Designing a minibinder against an Enterococcus death-on-curing toxin

The target is a death-on-curing family toxin from an Enterococcus type II toxin-antitoxin system.

Target sequence: MVEEYNYIDIEHAIKTHDMLLEKTGGLSGIKEKGLLDSSLYHIQNDVYYPTFEEKITHLMFSIAKNHAFMDGNKRTSISLGAYFLLINGYPSWIVSKFIIDMEDLILLLVEDILSKEQFGEFLALIISENPIPDKLQLLLINSLAELQKREKERN

Starting minibinder: RRYIPGPEAMNELIDSVVEDPEEAEALREDYQARYDAIVDSDLSKDEKNRRLVELIFDFFFTITR

Computed backbone of the complex, before any changes:
């Protein structure tokens, strides 16, 4: 069954990015418009992305990891993810929790500490309001510790 | 067959994110008036959905800047 979801137009994706940069500064502009356009289109294909969780995971991965924009890719990915939830009927408390929790998770993805699949598992638990199993809690704790270690070594 | 977003999520986000109660009330009233205008219109279900998605974009971006 197709077309159960509302999808993001590329113009809204670009506007989100540009307006975030007005507030925070940074280089405007799209680096890989074809990649962004392709991602927004391909997540609509239920053969490859059969669940909403897989669609939103791929969208955020594409923007944040594959650098669709010159700057602000992580922040843009979170904002568009939250917007994607909102236009598909997710309640306000899930959208708010998503924004908070994704700050660390998107960094772990970009740093290659979490795989795309692991990032998607955490995302799915957050938006379904399911508790994080002990195994994944340990993974998250260890992943955050690795991120902190890397940040100390950079200083 | 498209999902038409309900008004509750945005109204609740405005309440949770916008700290000034006078500003929050103004935003909720504006959102609700525009929401009702679209839902109550003669537009097709698909066009109502497109308009609601656009409305949500405008307000979400305004409150999360």
């Amino acid at each position: 069954m197709v077309e159960e979801y509302n999808y993001i137009d590329i113009e809204h994706a670009i506007k989100t990015h540009d307006m975030l940069l007005e507030k925070t500064g940074g280089l405007s502009g799209i680096k890989e418009k074809g990649l962004l356009d392709s991602s927004l289109y391909h997540i609509q294909n239920d053969v490859y992305y059969p669940t909403f969780e897989e669609k939103i995971t791929h969208l955020m991965f594409s923007i944040a990891k594959n650098h669709a924009f010159m700057d602000g890719n992580k922040r843009t990915s979170i904002s568009l993810g939250a917007y994607f939830l909102l236009i598909n009927g997710y309640p306000s408390w899930i959208v708010s929790k998503f924004i908070i929790d994704m700050e660390d998770l998107i960094l772990l993805l970009v740093e290659d500490i979490l795989s795309k699949e692991q990032f998607g598992e955490f995302l799915a638990l957050i938006i379904s309001e399911n508790p994080i199993p002990d195994k994944l809690q340990l993974l998250l704790i260890n992943s955050l510790a690795e991120l902190q270690k890397r940040e100390k070594e950079r200083n | 067959r498209r999902y038409i977003p309900g008004p509750e999520a945005m109204n609740e986000l405005i309440d949770s994110v916008v700290e000034d109660p006078e500003e929050a009330e103004a935003l909720r009233e504006d959102y609700q008036a525009r929401y009702d205008a679209i839902v109550d219109s003669d537009l097709s279900k698909d066009e109502k959905n497109r308009r609601l998605v656009e409305l949500i974009f405008d307000f979400f971006f305004t409150i999360t800047r």

Every structure and outcome here is a computed prediction, not a laboratory measurement.

What happens when the starting binder takes aspartate in place of Glu12, isoleucine in place of Ser16, leucine in place of Val53 and methionine in place of Phe61? Predicted binding is much stronger, and this candidate becomes the current lead. In the first helix, Asp12 gives up a hydrogen bond to the target's Ser92, while Ile16 now rests against that serine. In the third helix, Leu53 keeps valine's contacts with the target's Asn6, Tyr83 and Ile87, and Met61 still meets its Thr16 and Met19. A snugger nonpolar fit may explain the gain, though no single mutation can claim it.

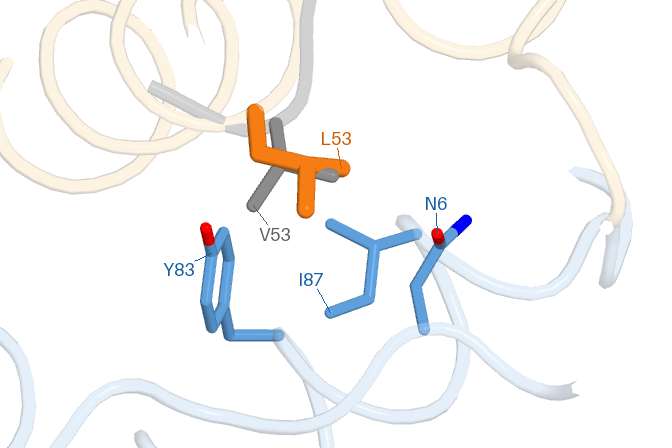
Leucine in place of Val53 beside the target's Asn6, Tyr83 and Ile87, with the old side chain gray, the new one orange and target residues blue. These views use one predicted model apiece and draw its polar contacts as dashes; a bond that most other predictions lack is treated as absent in the text.

Would glutamine in place of the lead's Asp12 help? It is predicted to impair binding. The longer, neutral side chain restores a hydrogen bond to the target's Ser92, so the contacts do not explain the loss. An extra hydrogen bond is no guarantee of progress.

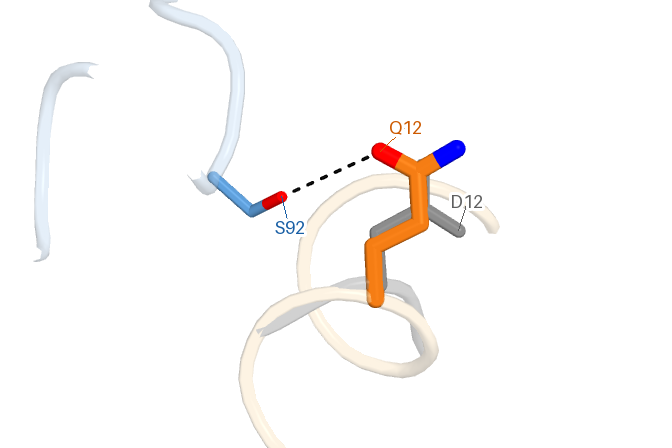
Glutamine in place of Asp12, near the target's Ser92.

How about lysine in place of Arg2, aspartate in place of Glu54 and histidine in place of Phe57? Together they are predicted to improve binding, and they carry forward. Lys2, in the opening loop, still lies against the target's Glu4, and Asp54 keeps a hydrogen bond to its His12. His57 preserves ring contacts with the target's His12, Lys15 and Tyr83, adding hydrogen bonds to Thr16 and the His12 backbone. The binder's Asp58 also gains a salt bridge with Lys15. A polar ring plausibly suits this partly polar patch, although its effect is not isolated.

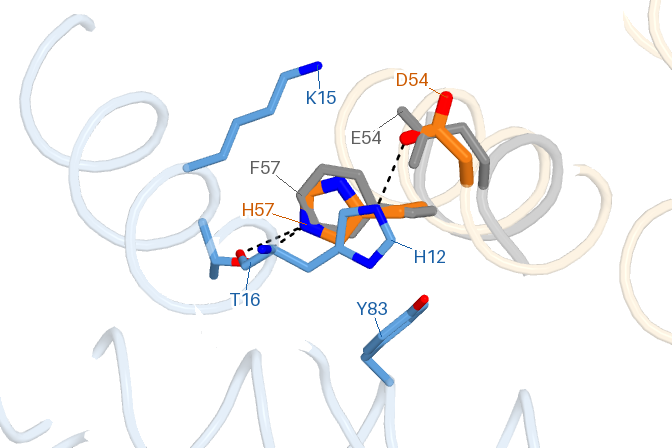
Histidine in place of Phe57 and aspartate in place of Glu54, with the target's His12, Lys15, Thr16 and Tyr83.

Near the binder's far end, what does isoleucine in place of Thr64 do? Predicted binding is weaker. Threonine sits against the target's Ile99, whereas isoleucine only grazes it, along with Lys23 and Ser79. Greater hydrophobicity apparently buys no better fit here.

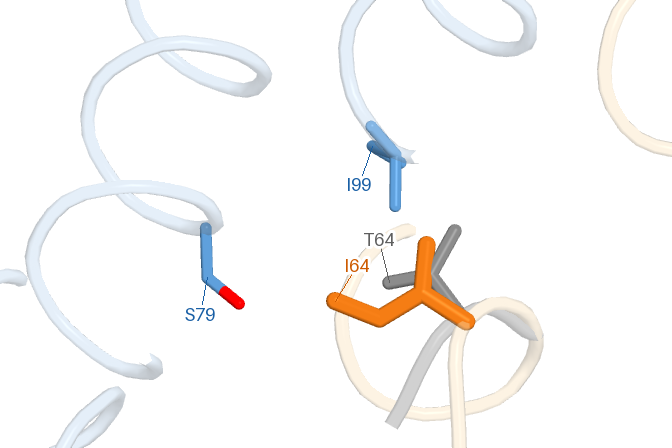
Isoleucine in place of Thr64, near the target's Ser79 and Ile99.

Suppose we put isoleucine in place of Ala9, histidine in place of Asp12, tryptophan in place of Ile16 and methionine in place of Phe60? Predicted binding is far weaker, and the complex can no longer be modelled reliably. Larger residues may crowd the first helix where it meets the target's Ser92, and Phe60's ring is gone from beside the target's Tyr83 and Leu86. Without a trustworthy structure, the cause stays uncertain.

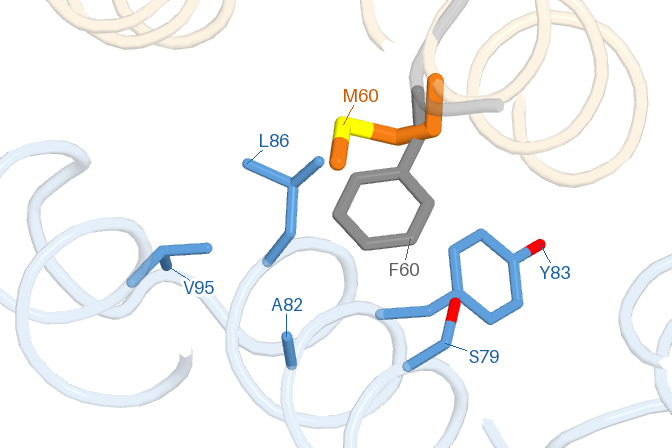
Methionine in place of Phe60, laid onto the earlier design's pose, with the target's Ser79, Ala82, Tyr83, Leu86 and Val95.

What follows from leucine in place of Asn49, in the third helix? The mutation is predicted to improve binding and joins the current lead. Leucine cannot keep asparagine's hydrogen bond to the target's Asn6 and only brushes that residue. However, the binder's Arg1 gains a backbone-to-backbone hydrogen bond with the target's Glu4, so the benefit may come indirectly, through a better seated opening loop.

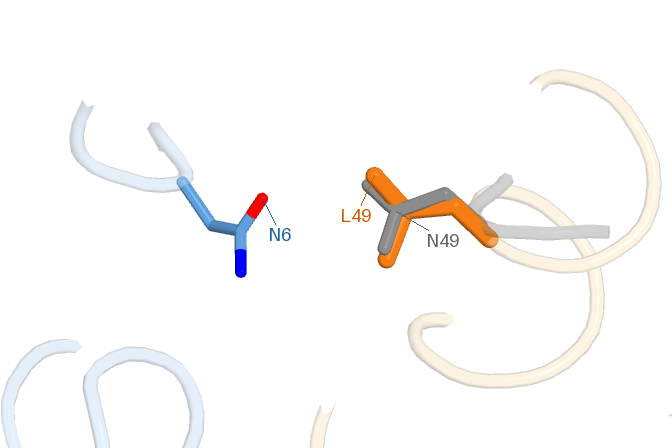
Leucine in place of Asn49, near the target's Asn6.

And phenylalanine in place of Lys2, in that loop? Predicted binding weakens. The ring still touches the target's Glu4, but the backbone bond from the binder's Arg1 disappears. A positive side chain probably suits this acidic stretch of the target better.

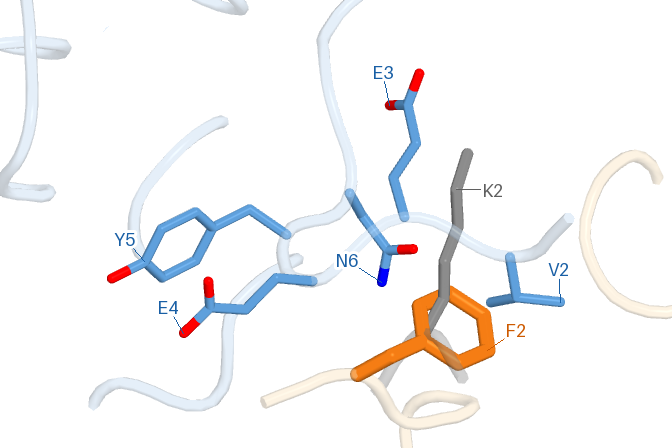
Phenylalanine in place of Lys2, beside the target's Val2 through Asn6.

How does the lead fare with phenylalanine in place of Arg1, tyrosine in place of Lys2, tyrosine in place of Phe60 and alanine in place of Thr64? This candidate is predicted to impair binding severely. The loop's new rings hardly reach the target's Glu4. Tyr60 hydrogen bonds to the target's Ser79 but loses its Ala82 and Ile99, and Ala64 has no lasting contact. The hydroxyl may shift the ring out of a largely nonpolar site, though the loop could matter as much.

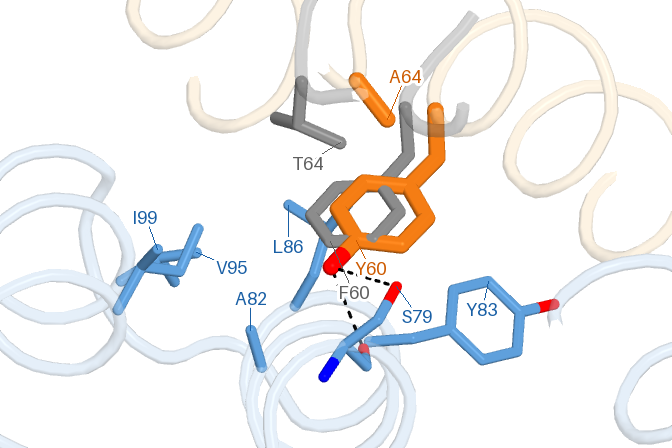
Tyrosine in place of Phe60 and alanine in place of Thr64, with the target's Ser79, Ala82, Tyr83, Leu86, Val95 and Ile99.

What should we expect from glutamate in place of both Arg1 and Tyr3, proline in place of Ala9 and valine in place of Ile16? Predicted binding is much weaker. Tyr3 had a backbone bond to the target's Asn6 and lay across its Ile87, Asn88 and Gly89; Glu3 keeps none of this. Pro9 loses the backbone bond to the target's Ser92, and the smaller Val16 slips away from its Trp93. Repulsion from the target's acidic loop may add to the cost.

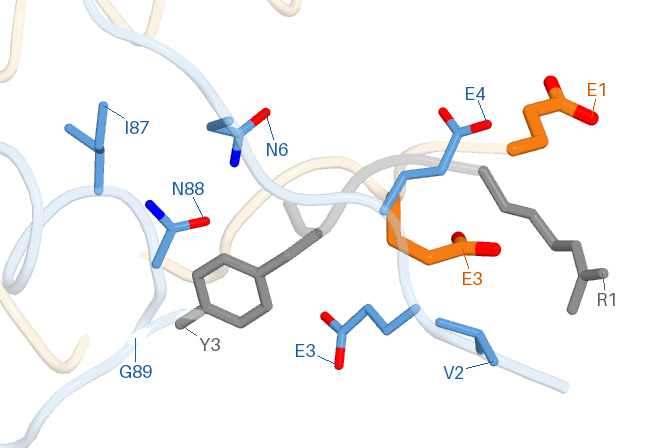
Glutamate in place of Tyr3 and Arg1, with the target's Val2 through Glu4, Asn6 and Ile87 through Gly89.

Now take isoleucine in place of Pro5, arginine in place of Ala9, glutamate in place of Asp54 and glutamine in place of Ile56: which way does it go? The set is predicted to impair binding greatly. New contacts do form: Ile5 meets the target's Leu86, Arg9 bonds to the backbone of its Leu86 and Tyr90, and Glu54 trades its His12 for a salt bridge with Lys15. But polar Gln56 leaves Leu86, and the binder's Arg1 and Tyr3 lose their backbone bonds. Those losses seem to outweigh the gains.

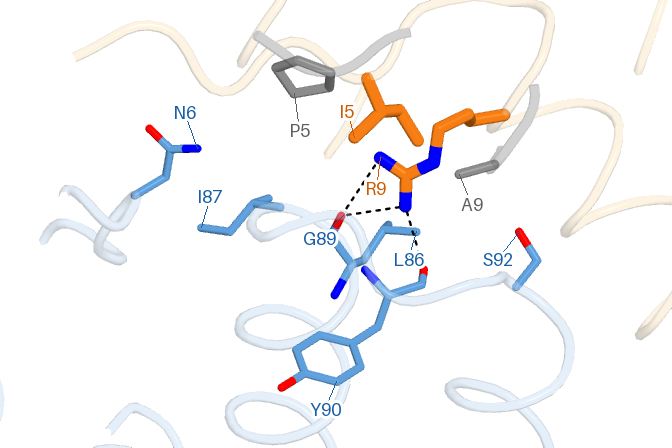
Arginine in place of Ala9 and isoleucine in place of Pro5, with the target's Asn6, Leu86, Ile87, Gly89, Tyr90 and Ser92.

What comes of glutamate in place of Asp12, asparagine in place of Leu53 and serine in place of Asp54? Predicted binding falls sharply. Glu12 only skims the target's Ser92 and Trp93. Asn53 keeps the backbone bond to the target's Tyr83 but no longer fits against its Asn6 and Ile87, and Ser54 drops the bond to its His12. Lost nonpolar contact at position 53 is a plausible contributor.

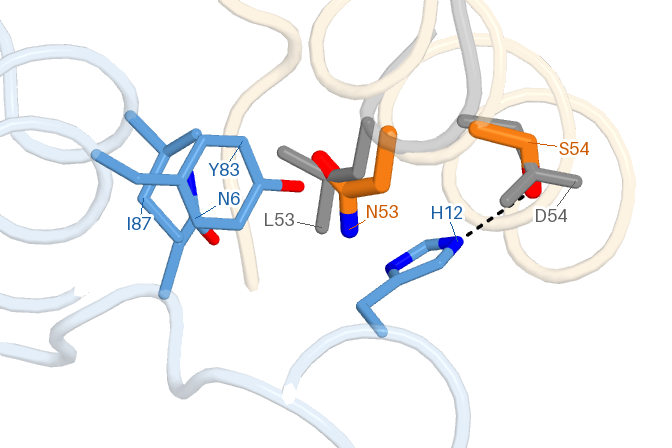
Asparagine in place of Leu53 and serine in place of Asp54, with the target's Asn6, His12, Tyr83 and Ile87.

Consider glycine in place of Ile16 and glutamate in place of both Asp58 and Met61: what is the result? Predicted binding is far weaker. Gly16 has no side chain to offer the target's Ser92 and Trp93, and Glu58, despite keeping its charge, loses the salt bridge with Lys15. Glu61 hydrogen bonds to the target's Thr16 but leaves its Leu20, setting a charge beside Met19, where methionine is probably more at home.

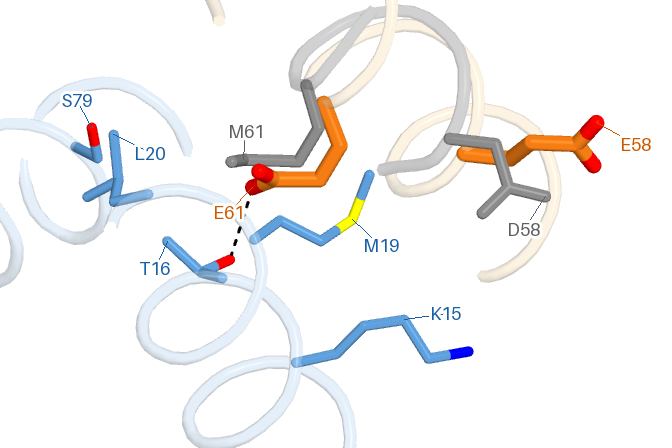
Glutamate in place of Met61 and Asp58, with the target's Lys15, Thr16, Met19, Leu20 and Ser79.

Where do we land with glycine in place of both Ala9 and Asp12, proline in place of Asp54 and serine in place of Asp58? These mutations are predicted to impair binding. Pro54 still touches the target's His12, but the hydrogen bonds to His12 and from binder position 9 to Ser92 are gone, as is the Lys15 salt bridge. Glycine and proline may also unsettle the helices.

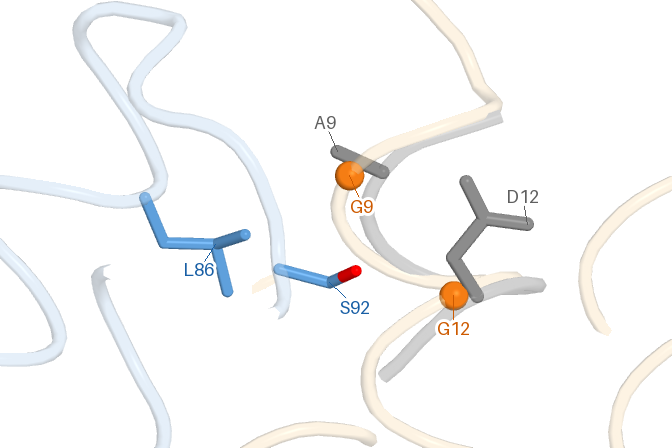
Glycine in place of Ala9 and Asp12, near the target's Leu86 and Ser92.

What about glutamate in place of each of Arg1, Tyr3 and Ile16? Predicted binding is weaker. Glu16 hydrogen bonds to the target's Ser92 and Ser96, but leaves its Trp93. The opening loop again loses its hold on the target's Glu4, Asn6 and Ile87 through Gly89, which the new bonds apparently cannot offset.

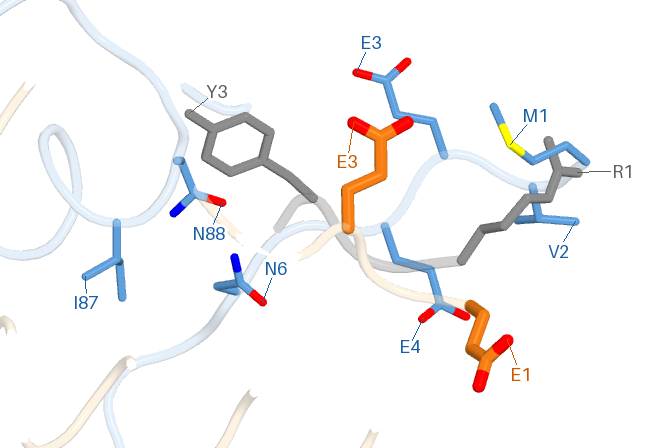
Glutamate in place of Tyr3 and Arg1, with the target's Met1 through Glu4, Asn6, Ile87 and Asn88.

What does glutamate in place of Leu53 do alone? It is predicted to impair binding drastically. Contacts with the target's Asn6 and Ile87 vanish, along with the backbone bond to its Tyr83. The binder's Ile56 also comes away from Tyr83 and Leu86, and its Arg1 loses the bond to Glu4. Burying a charge is costly, and this position appears to need a nonpolar side chain that keeps its neighbours seated.

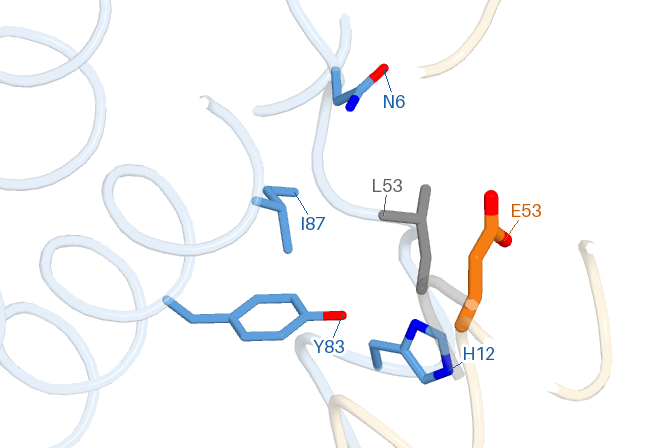
Glutamate in place of Leu53, with the target's Asn6, His12, Tyr83 and Ile87.

How would leucine in place of both Tyr3 and Phe60, with glutamate in place of Asp54, turn out? Predicted binding is much weaker. Leu3 keeps the backbone bond to the target's Asn6 but misses its Ile87 and Gly89. Leu60 loses the target's Ser79 and Ile99, and Glu54 loses the bond to its His12. Leucine seems to cover less surface than either ring, though the three effects cannot be separated.

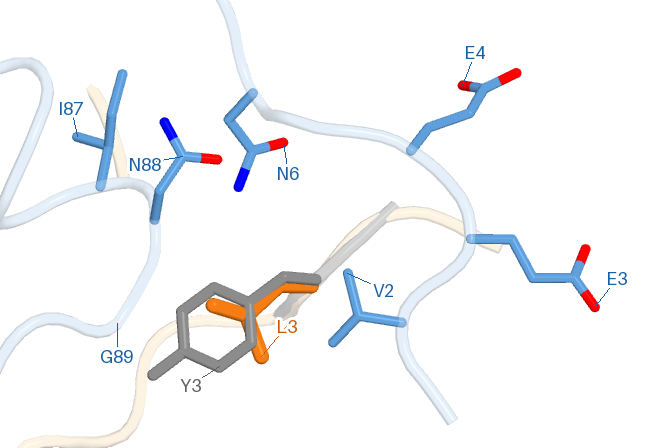
Leucine in place of Tyr3, with the target's Val2 through Glu4, Asn6 and Ile87 through Gly89.

The best design overall is the sixth candidate, carrying Lys2, Asp12, Ile16, Leu49, Leu53, Asp54, His57 and Met61. Its interface is modelled with confidence, and its predicted binding is far stronger than that of the starting binder.

Final sequence: RKYIPGPEAMNDLIDIVVEDPEEAEALREDYQARYDAIVDSDLSKDEKLRRLLDLIHDFFMTITR

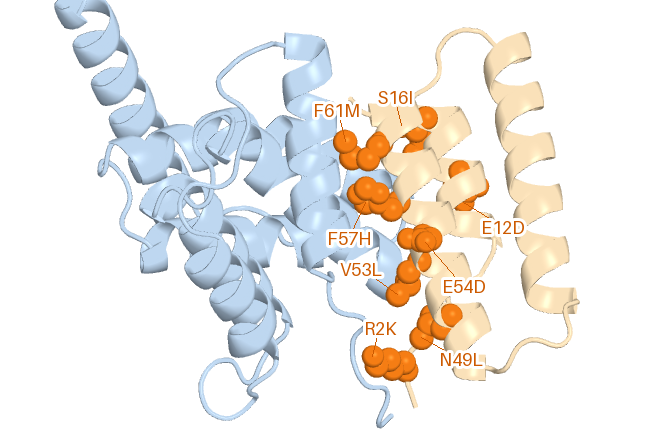
The final complex, with the target pale blue, the binder pale orange and side chains that differ from the start as orange spheres.

So what does this target want? The predictions favor a nonpolar face on the binder's third helix: Leu53, Ile56 and Phe60 over the target's Tyr83, Leu86 and Ile87, and Met61 against its Met19 and Leu20. Alongside, they favor polar His57, Asp54 and Asp58 facing the target's His12, Lys15 and Thr16, with leucine at binder position 49 and threonine at 64. The binder's first helix does best with small Ala9, short Asp12 and nonpolar Ile16 near the target's Ser92. Its opening loop does best with positive residues at positions 1 and 2, beside the target's Glu4, and tyrosine at 3.

The clearest thing to avoid is glutamate at binder position 53. The predictions also disfavor an aromatic ring at position 2 and, on evidence from combined mutations, acidic residues in the opening loop, replacements for Phe60, and hydrogen bonds gained at the expense of close nonpolar contact.